# Side-chain edits at a nanobody interface with an ASCH domain

Target, an ASCH domain-containing protein (possibly one domain of it): MPILGFTVFKNEILNGEKRQTIRKARKIPIKVGDTLYLHWKLRTKQCELLKVVKCTEAIRLRYSDFCDDEDIARRDGFENAVQMKEWFEKRYAPKPDDLFDVIRW

Starting binder, a 119-residue nanobody: QVQLVESGGGLVQAGGSLRLSCAASGSLDNLILAGWYRQAPGKQRELVAAIARNSITDYADSVKGRFTISRDNAKNTVYLQMNSLKPGDTAVYYCNLHLWEDGEIVEYWGQGTQVTVSS

The predicted pose of the binder on its target:
């Protein structure tokens, strides 16, 4: 049961506008056909299951492959790639060759 | 450490019913997601049913309308009510819990309980 936690974009997940998330590469990757359990605020008493979805696409990319990609940024809920890049740099300080999984449902 | 004890398995004729119980040795207050898996000989373990903290449920297509997952927080127990059983439901059934503990998600598995459905 892949559990994915979110702290932003709750409404966009619920209304179907957000159908992608980007995570640091897992040792055992999420694959197409996996059932994904999308949760709100995993670390809190407000933790709730938002949506149960099927993985339709899973792509492993280097940070340098996606950090300037406007389509990936918009699919993830950012206005543009600059906003996405600033968010990732602050949160992960990623190296260009660091591996991430782009997970879609 | 939380321990899970499954019970309620056994031999039953096709069309019959069983109720599986998964008793946890600790509180389920920090439960994120609970589930029942099953594994038949020579097959991969598959998710059968899941129930979240906010009581939203999910079922495999093969058991929808026949199986019901539920929980009783007062007893720290998760249940699987299995109705209209078929020979294809024969498997070892495993309880699985995801709990939030000390800043991380911790996964617990039971030992399994055998369900055998005779034709």
């Amino acid at each position: 049961m892949p559990i994915l936690g979110f702290t932003v974009f709750k409404n966009e997940i619920l209304n179907g506008e957000k159908r992608q998330t980007i995570r640091k590469a897992r040792k055992i990757p999420i694959k197409v056909g996996d059932t994904l359990y999308l949760h709100w605020k995993l670390r809190t008493k407000q933790c709730e299951l938002l949506k149960v979805v099927k993985c339709t696409e899973a792509i492993r990319l280097r940070y340098s492959d996606f950090c300037d990609d406007e389509d990936i940024a918009r699919r993830d809920g950012f206005e543009n790639a600059v906003q996405m890049k600033e968010w990732f740099e602050k949160r992960y300080a990623p190296k260009p060759d660091d591996l991430f999984d782009v997970i879609r449902w | 450490q939380v321990q899970l004890v499954e019970s309620g398995g056994g031999l039953v004729q096709a069309g019959g019913s069983l109720r599986l119980s998964c008793a946890a040795s600790g509180s389920l207050d920090n439960l994120i997601l609970a589930g029942w898996y099953r594994q038949a000989p020579g097959k991969q373990r598959e998710l059968v049913a899941a129930i979240a903290r906010n009581s939203i449920t999910d079922y495999a297509d093969s058991v929808k309308g026949r199986f019901t997952i539920s929980r009783d927080n007062a007893k720290n127990t998760v249940y699987l009510q299995m109705n209209s059983l078929k020979p294809g439901d024969t498997a070892v059934y495993y309880c699985n819990l995801h709990l939030w503990e000390d800043g991380e998600i911790v996964e617990y598995w039971g030992q399994g309980t055998q369900v055998t459905v005779s034709s």

Residues are numbered sequentially along each chain, without an antibody numbering scheme. All structures and outcomes here are computed, with binding judged by scoring predicted complexes rather than by experiment.

The site on the target combines strand residues, including Ile3, Tyr37, His39 and Leu49, with the N-terminal Met1 and a loop running from Leu42 to Cys47. The nanobody's CDR1 sits centrally, CDR2 lies along the strands, CDR3 reaches the loop, and framework residues meet Met1. Each design is compared with the working design, the best so far, and its edits are kept only if it is superior.

## The strand face and the adjoining loop

A50V, in CDR2, leaves the score about level. Valine rests against target Tyr37 as alanine does. Binder Ile105 gains contact with target Leu42, but the hydrogen bonds to target Met1 and Tyr37 disappear, as does the contact of binder Leu47 with Met1. Ala50 stays.

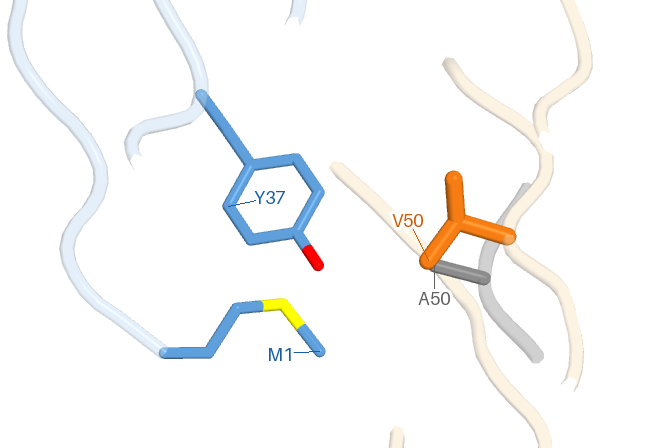
A50V is shown with target Met1 and Tyr37, with the old side chain gray, the new one orange and target residues blue. Throughout, dashed lines are the polar contacts of just the one model drawn; the text follows the consensus of the predictions, so the two can differ.

L33R in CDR1 with I105F in CDR3 is inferior by the score. Binder Leu33 lies against target Met1, Ile3 and Tyr37, whereas Ile105 only grazes Ile3 and Leu42. The variant cannot be placed reliably. A charge on that hydrophobic patch is a plausible cause, but the edits are not separated.

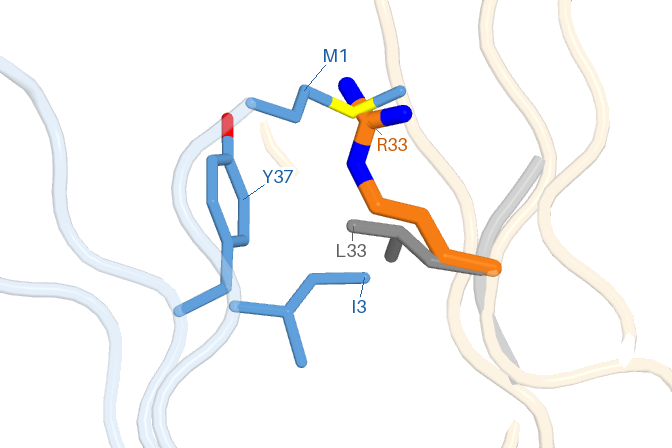
L33R is laid onto the earlier design's pose, beside target Met1, Ile3 and Tyr37.

With W100L, in CDR3, the modelled interaction gets stronger. Tryptophan contacts target Leu42 and Arg43, while leucine contacts Arg43 and Thr44. Target Leu42 also changes partners, losing binder Ile32 and gaining Ile105. The smaller side chain may let CDR3 settle better against the loop, and this becomes the working design.

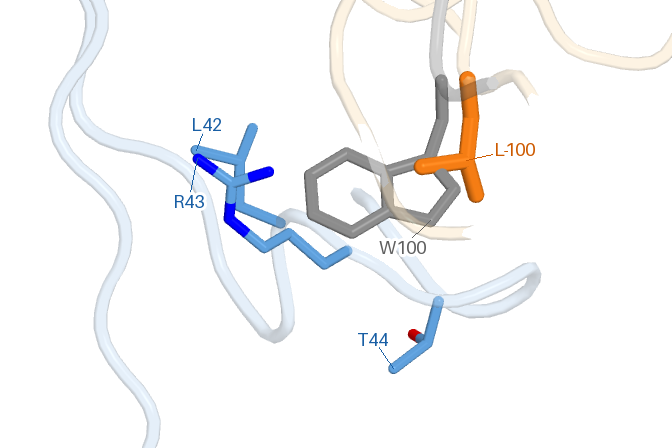
W100L is shown with target Leu42, Arg43 and Thr44.

Pairing R53Q in CDR2 with I105T gives a far inferior score. In the working design, Arg53 hydrogen-bonds to the backbone of target Lys45 and touches Cys47, and Ile105 leans on Leu42 and Arg43. No dependable binding mode emerges for the variant. Either the shorter reach of glutamine or the polarity of threonine could be responsible.

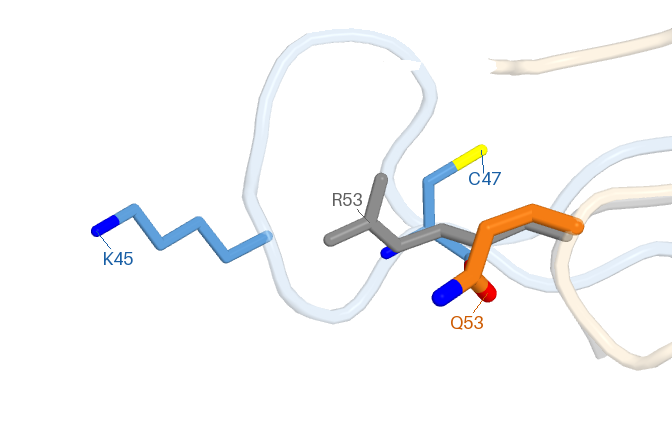
R53Q is shown with target Lys45 and Cys47.

L33K makes the modelled interaction much weaker. The leucine's contacts with target Met1, Ile3 and Tyr37 give way to an uncertain placement of the binder. This single edit suggests that the patch resists a buried positive charge, which would also fit the arginine result.

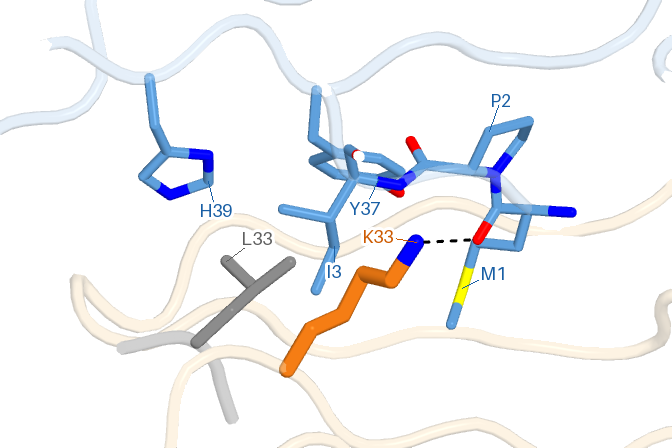
L33K is shown with target Met1, Pro2, Ile3, Tyr37 and His39.

The design combining I32V in CDR1 with I105V is superior by the score. Binder residue 32 keeps target Cys47 and adds His39, while residue 105 keeps Leu42 and releases Arg43. Each edit removes one carbon but preserves branching next to the backbone, perhaps allowing a closer fit. Neither can be credited alone, and both are carried forward.

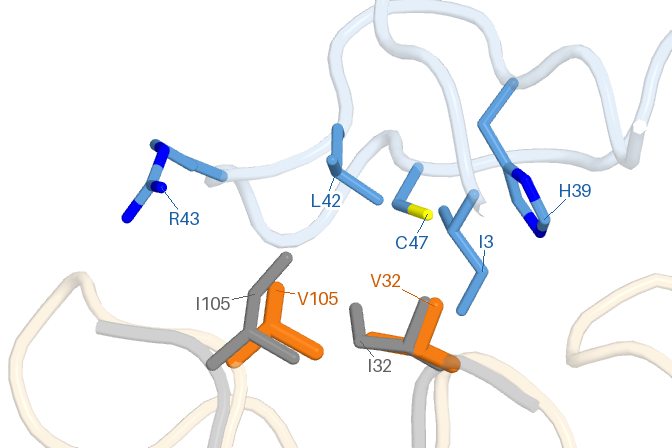
I32V and I105V are shown with target Ile3, His39, Leu42, Arg43 and Cys47.

## The interface rim in CDR2 and CDR3

S55D has no appreciable effect on the score. Neither serine nor aspartate makes a consistent target contact at this CDR2 position, so the added charge probably faces solvent. Ser55 is retained.

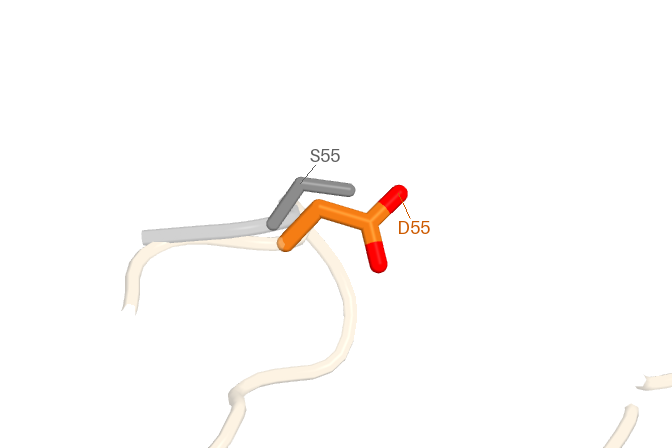
S55D is shown, with no target residue close enough to be drawn.

L100I also scores about the same as the working design. Leucine sits against target Arg43 and Thr44, whereas isoleucine only brushes these, Leu42 and Cys47. Binder Val32 picks up Leu42, which may compensate. The position appears to accept either isomer, and leucine stays.

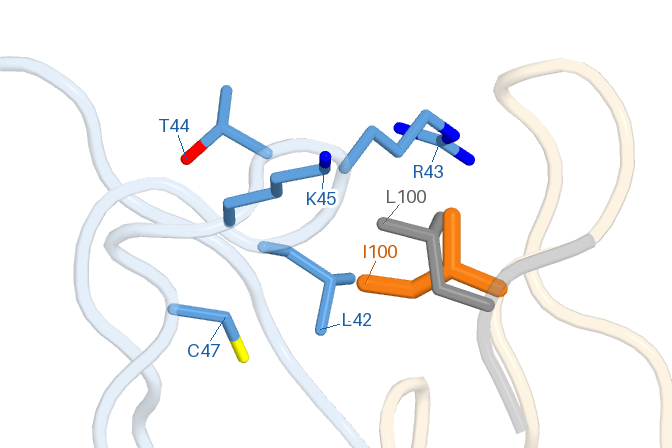
L100I is shown with target Leu42, Arg43, Thr44, Lys45 and Cys47.

After A52V, in CDR2, the modelled interaction is far weaker. The alanine methyl meets target Leu49, and with valine the prediction finds no trustworthy arrangement. There is probably no room for two more methyl groups here, in contrast to binder position 50.

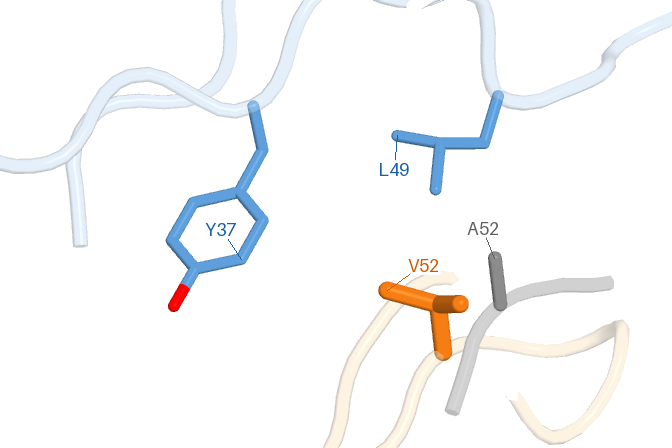
A52V is shown with target Tyr37 and Leu49.

## CDR1 and its neighbours

L33I yields a superior score. In the current model, leucine contacts target Ile3 and Tyr37, and isoleucine extends this to Met1 and His39. Binder Leu47 also regains Met1. Moving the branch point appears to fit the patch better while keeping the side chain nonpolar, and Ile33 joins the working design.

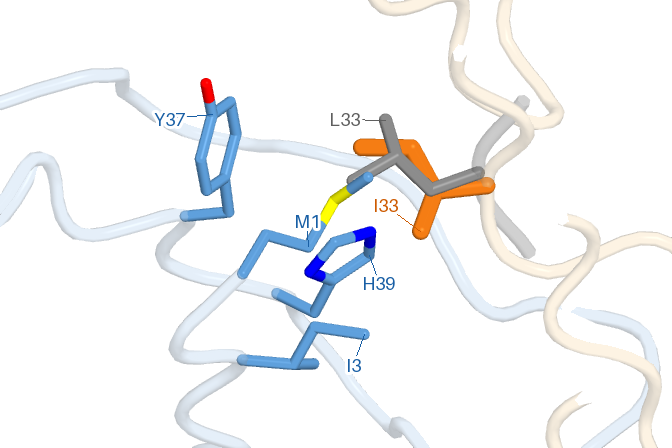
L33I is shown with target Met1, Ile3, Tyr37 and His39.

V32I with L100W, restoring two starting residues, is far inferior by the score. Ile32 adds target Leu42 to its contacts with His39 and Cys47, but Trp100 holds Arg43 without Thr44. The hydrogen bond from binder Arg53 to the target Lys45 backbone is lost, along with a salt bridge from binder Glu104 to target Arg43. Extra bulk may displace these polar pairs, although the share of each edit is unknown.

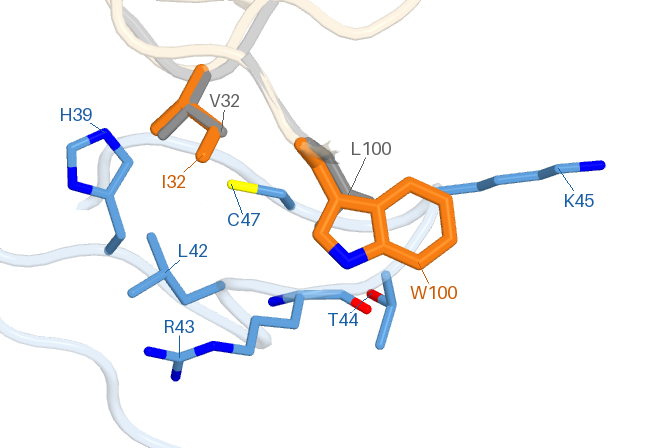
V32I and L100W are shown with target His39, Leu42, Arg43, Thr44, Lys45 and Cys47.

V32A together with I56N in CDR2 greatly weakens the modelled interaction. Val32 contacts target His39 and Cys47, and Ile56 covers Leu49, but the variant has no well-defined position on the target. Both edits remove hydrophobic surface, so either could account for the loss.

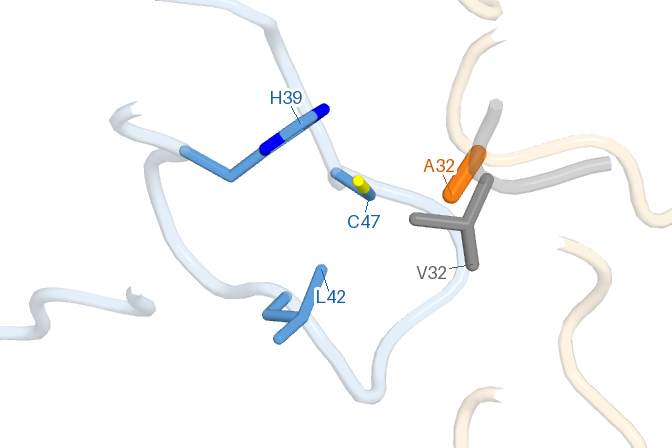
V32A is shown with target His39, Leu42 and Cys47.

A34P scores far below the working design. This CDR1 alanine makes only glancing contact with target Met1, yet the proline variant cannot be docked with any certainty. Contacts do not explain the drop. Proline lacks a backbone NH and may disturb the strand that supports Ile33.

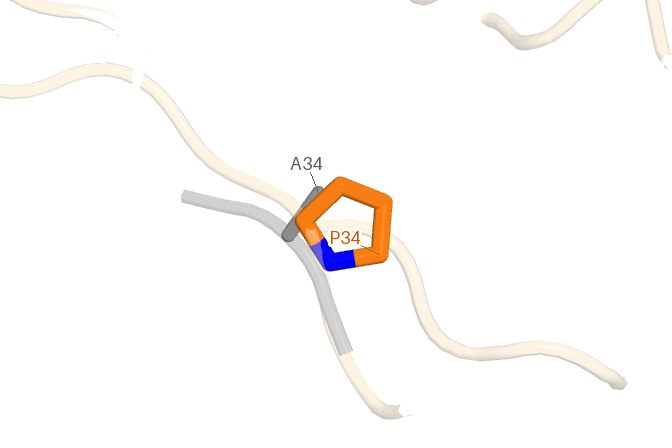
A34P is shown, with no target residue close enough to be drawn.

With V32P, the modelled interaction becomes much weaker. Proline keeps target Cys47 but exchanges His39 for Leu42. That small shift hardly accounts for so large a loss, and a constrained CDR1 backbone may contribute.

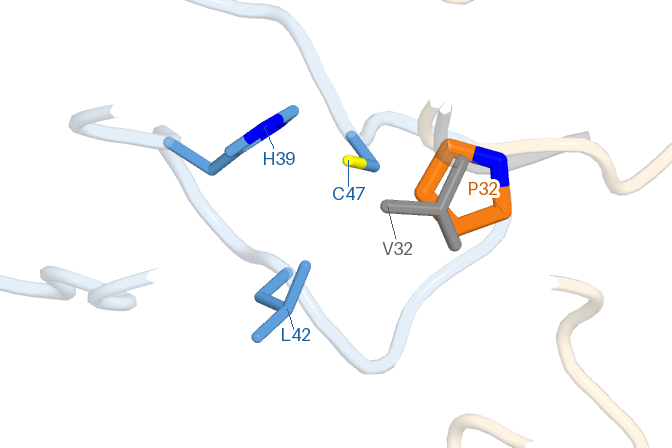
V32P is shown with target His39, Leu42 and Cys47.

G35R, at the end of CDR1, is far inferior by the score. Glycine scarcely reaches target Met1, whereas arginine hydrogen-bonds to its backbone and contacts Met1, Ile3 and Tyr37. However, binder Ile33 loses Met1 and His39, and Leu47 loses Met1. The long, charged side chain seems to intrude on the hydrophobic patch at the expense of better-suited neighbours.

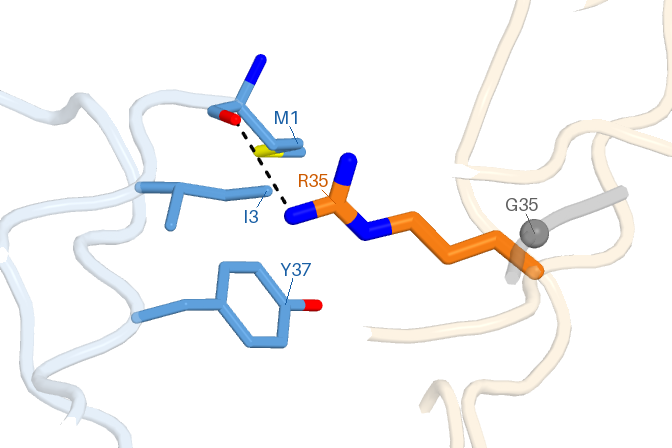
G35R is shown with target Met1, Ile3 and Tyr37.

V32T leaves the modelled interaction essentially unchanged. Valine's contacts with target His39 and Cys47 become light touches on these and Leu42, and binder Ile33 loses His39. Threonine has nearly the shape of valine, so shape may matter more here than strict hydrophobicity. Val32 remains.

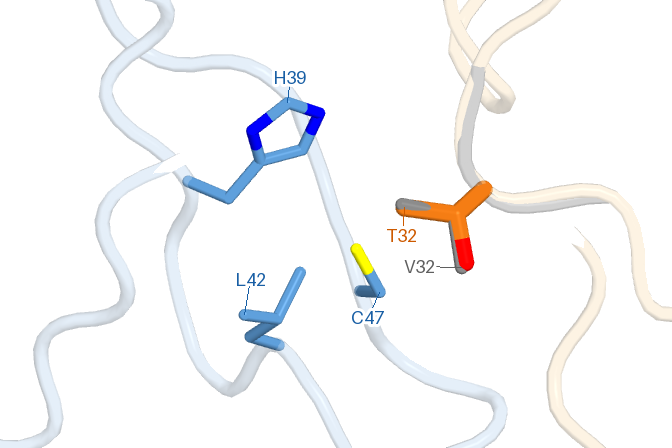
V32T is shown with target His39, Leu42 and Cys47.

## CDR2 against the target strands

D58H is inferior by the score. Binder Asp58 accepts a hydrogen bond from target Tyr37 and lies against that ring and Val52, whereas histidine keeps only Val52. The contacts of binder Leu47 with target Met1 and binder Asn54 with target Leu49 also disappear. A compact carboxylate appears better matched to the tyrosine hydroxyl, and Asp58 stays.

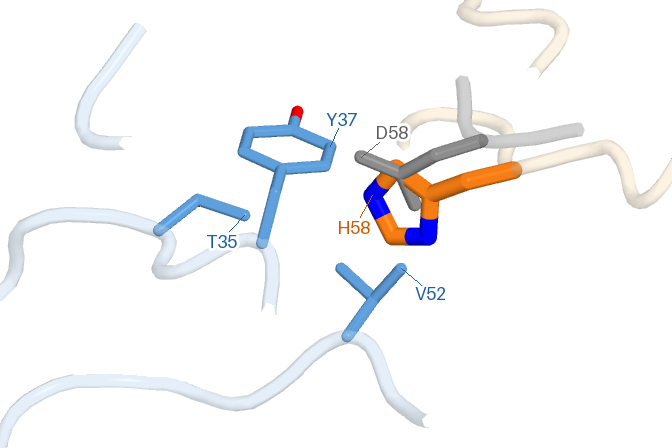
D58H is shown with target Thr35, Tyr37 and Val52.

## The resulting interface

The best design overall carries I32V, L33I, W100L and I105V. It is far superior to the start by the score, although its predicted interface is only moderately confident.

Final binder: QVQLVESGGGLVQAGGSLRLSCAASGSLDNLVIAGWYRQAPGKQRELVAAIARNSITDYADSVKGRFTISRDNAKNTVYLQMNSLKPGDTAVYYCNLHLLEDGEVVEYWGQGTQVTVSS

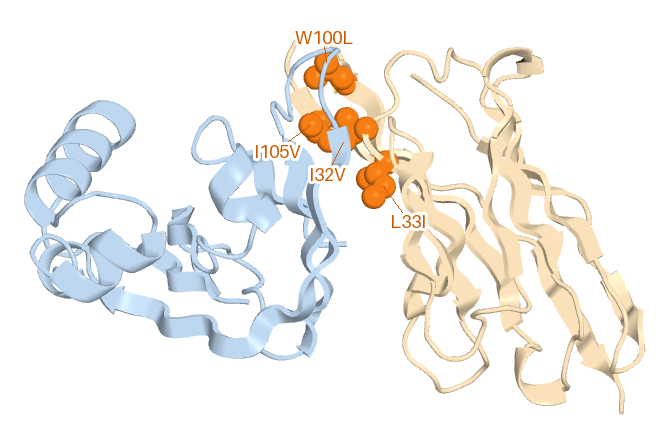
The whole final complex is shown with the target pale blue, the binder pale orange and the side chains that differ from the start as orange spheres.

The predictions favor a nonpolar centre over target Met1, Ile3, Tyr37 and His39, filled by isoleucine at binder position 33 and supported by framework Leu47. Against the target loop they favor modest side chains: valine or threonine at 32, leucine or isoleucine at 100, and valine at 105, which is tested only together with Val32. Target Leu49 is met by a small Ala52 and a hydrophobic Ile56.

Polar contacts surround this centre. Binder Tyr37, Arg53 and Asn54 hydrogen-bond to the backbones of target Met1, Lys45 and Leu49, respectively. Binder Asp58 pairs with target Tyr37, and binder Glu104 with target Arg43. Of these binder residues, only Asp58 is tested by an edit of its own.

The predictions argue against long, positively charged side chains at binder positions 33 and 35, proline at 32 or 34, added bulk at 52, tryptophan at 100 and histidine at 58. Overall, they favor compact side chains that fit the target closely and leave the surrounding polar contacts intact.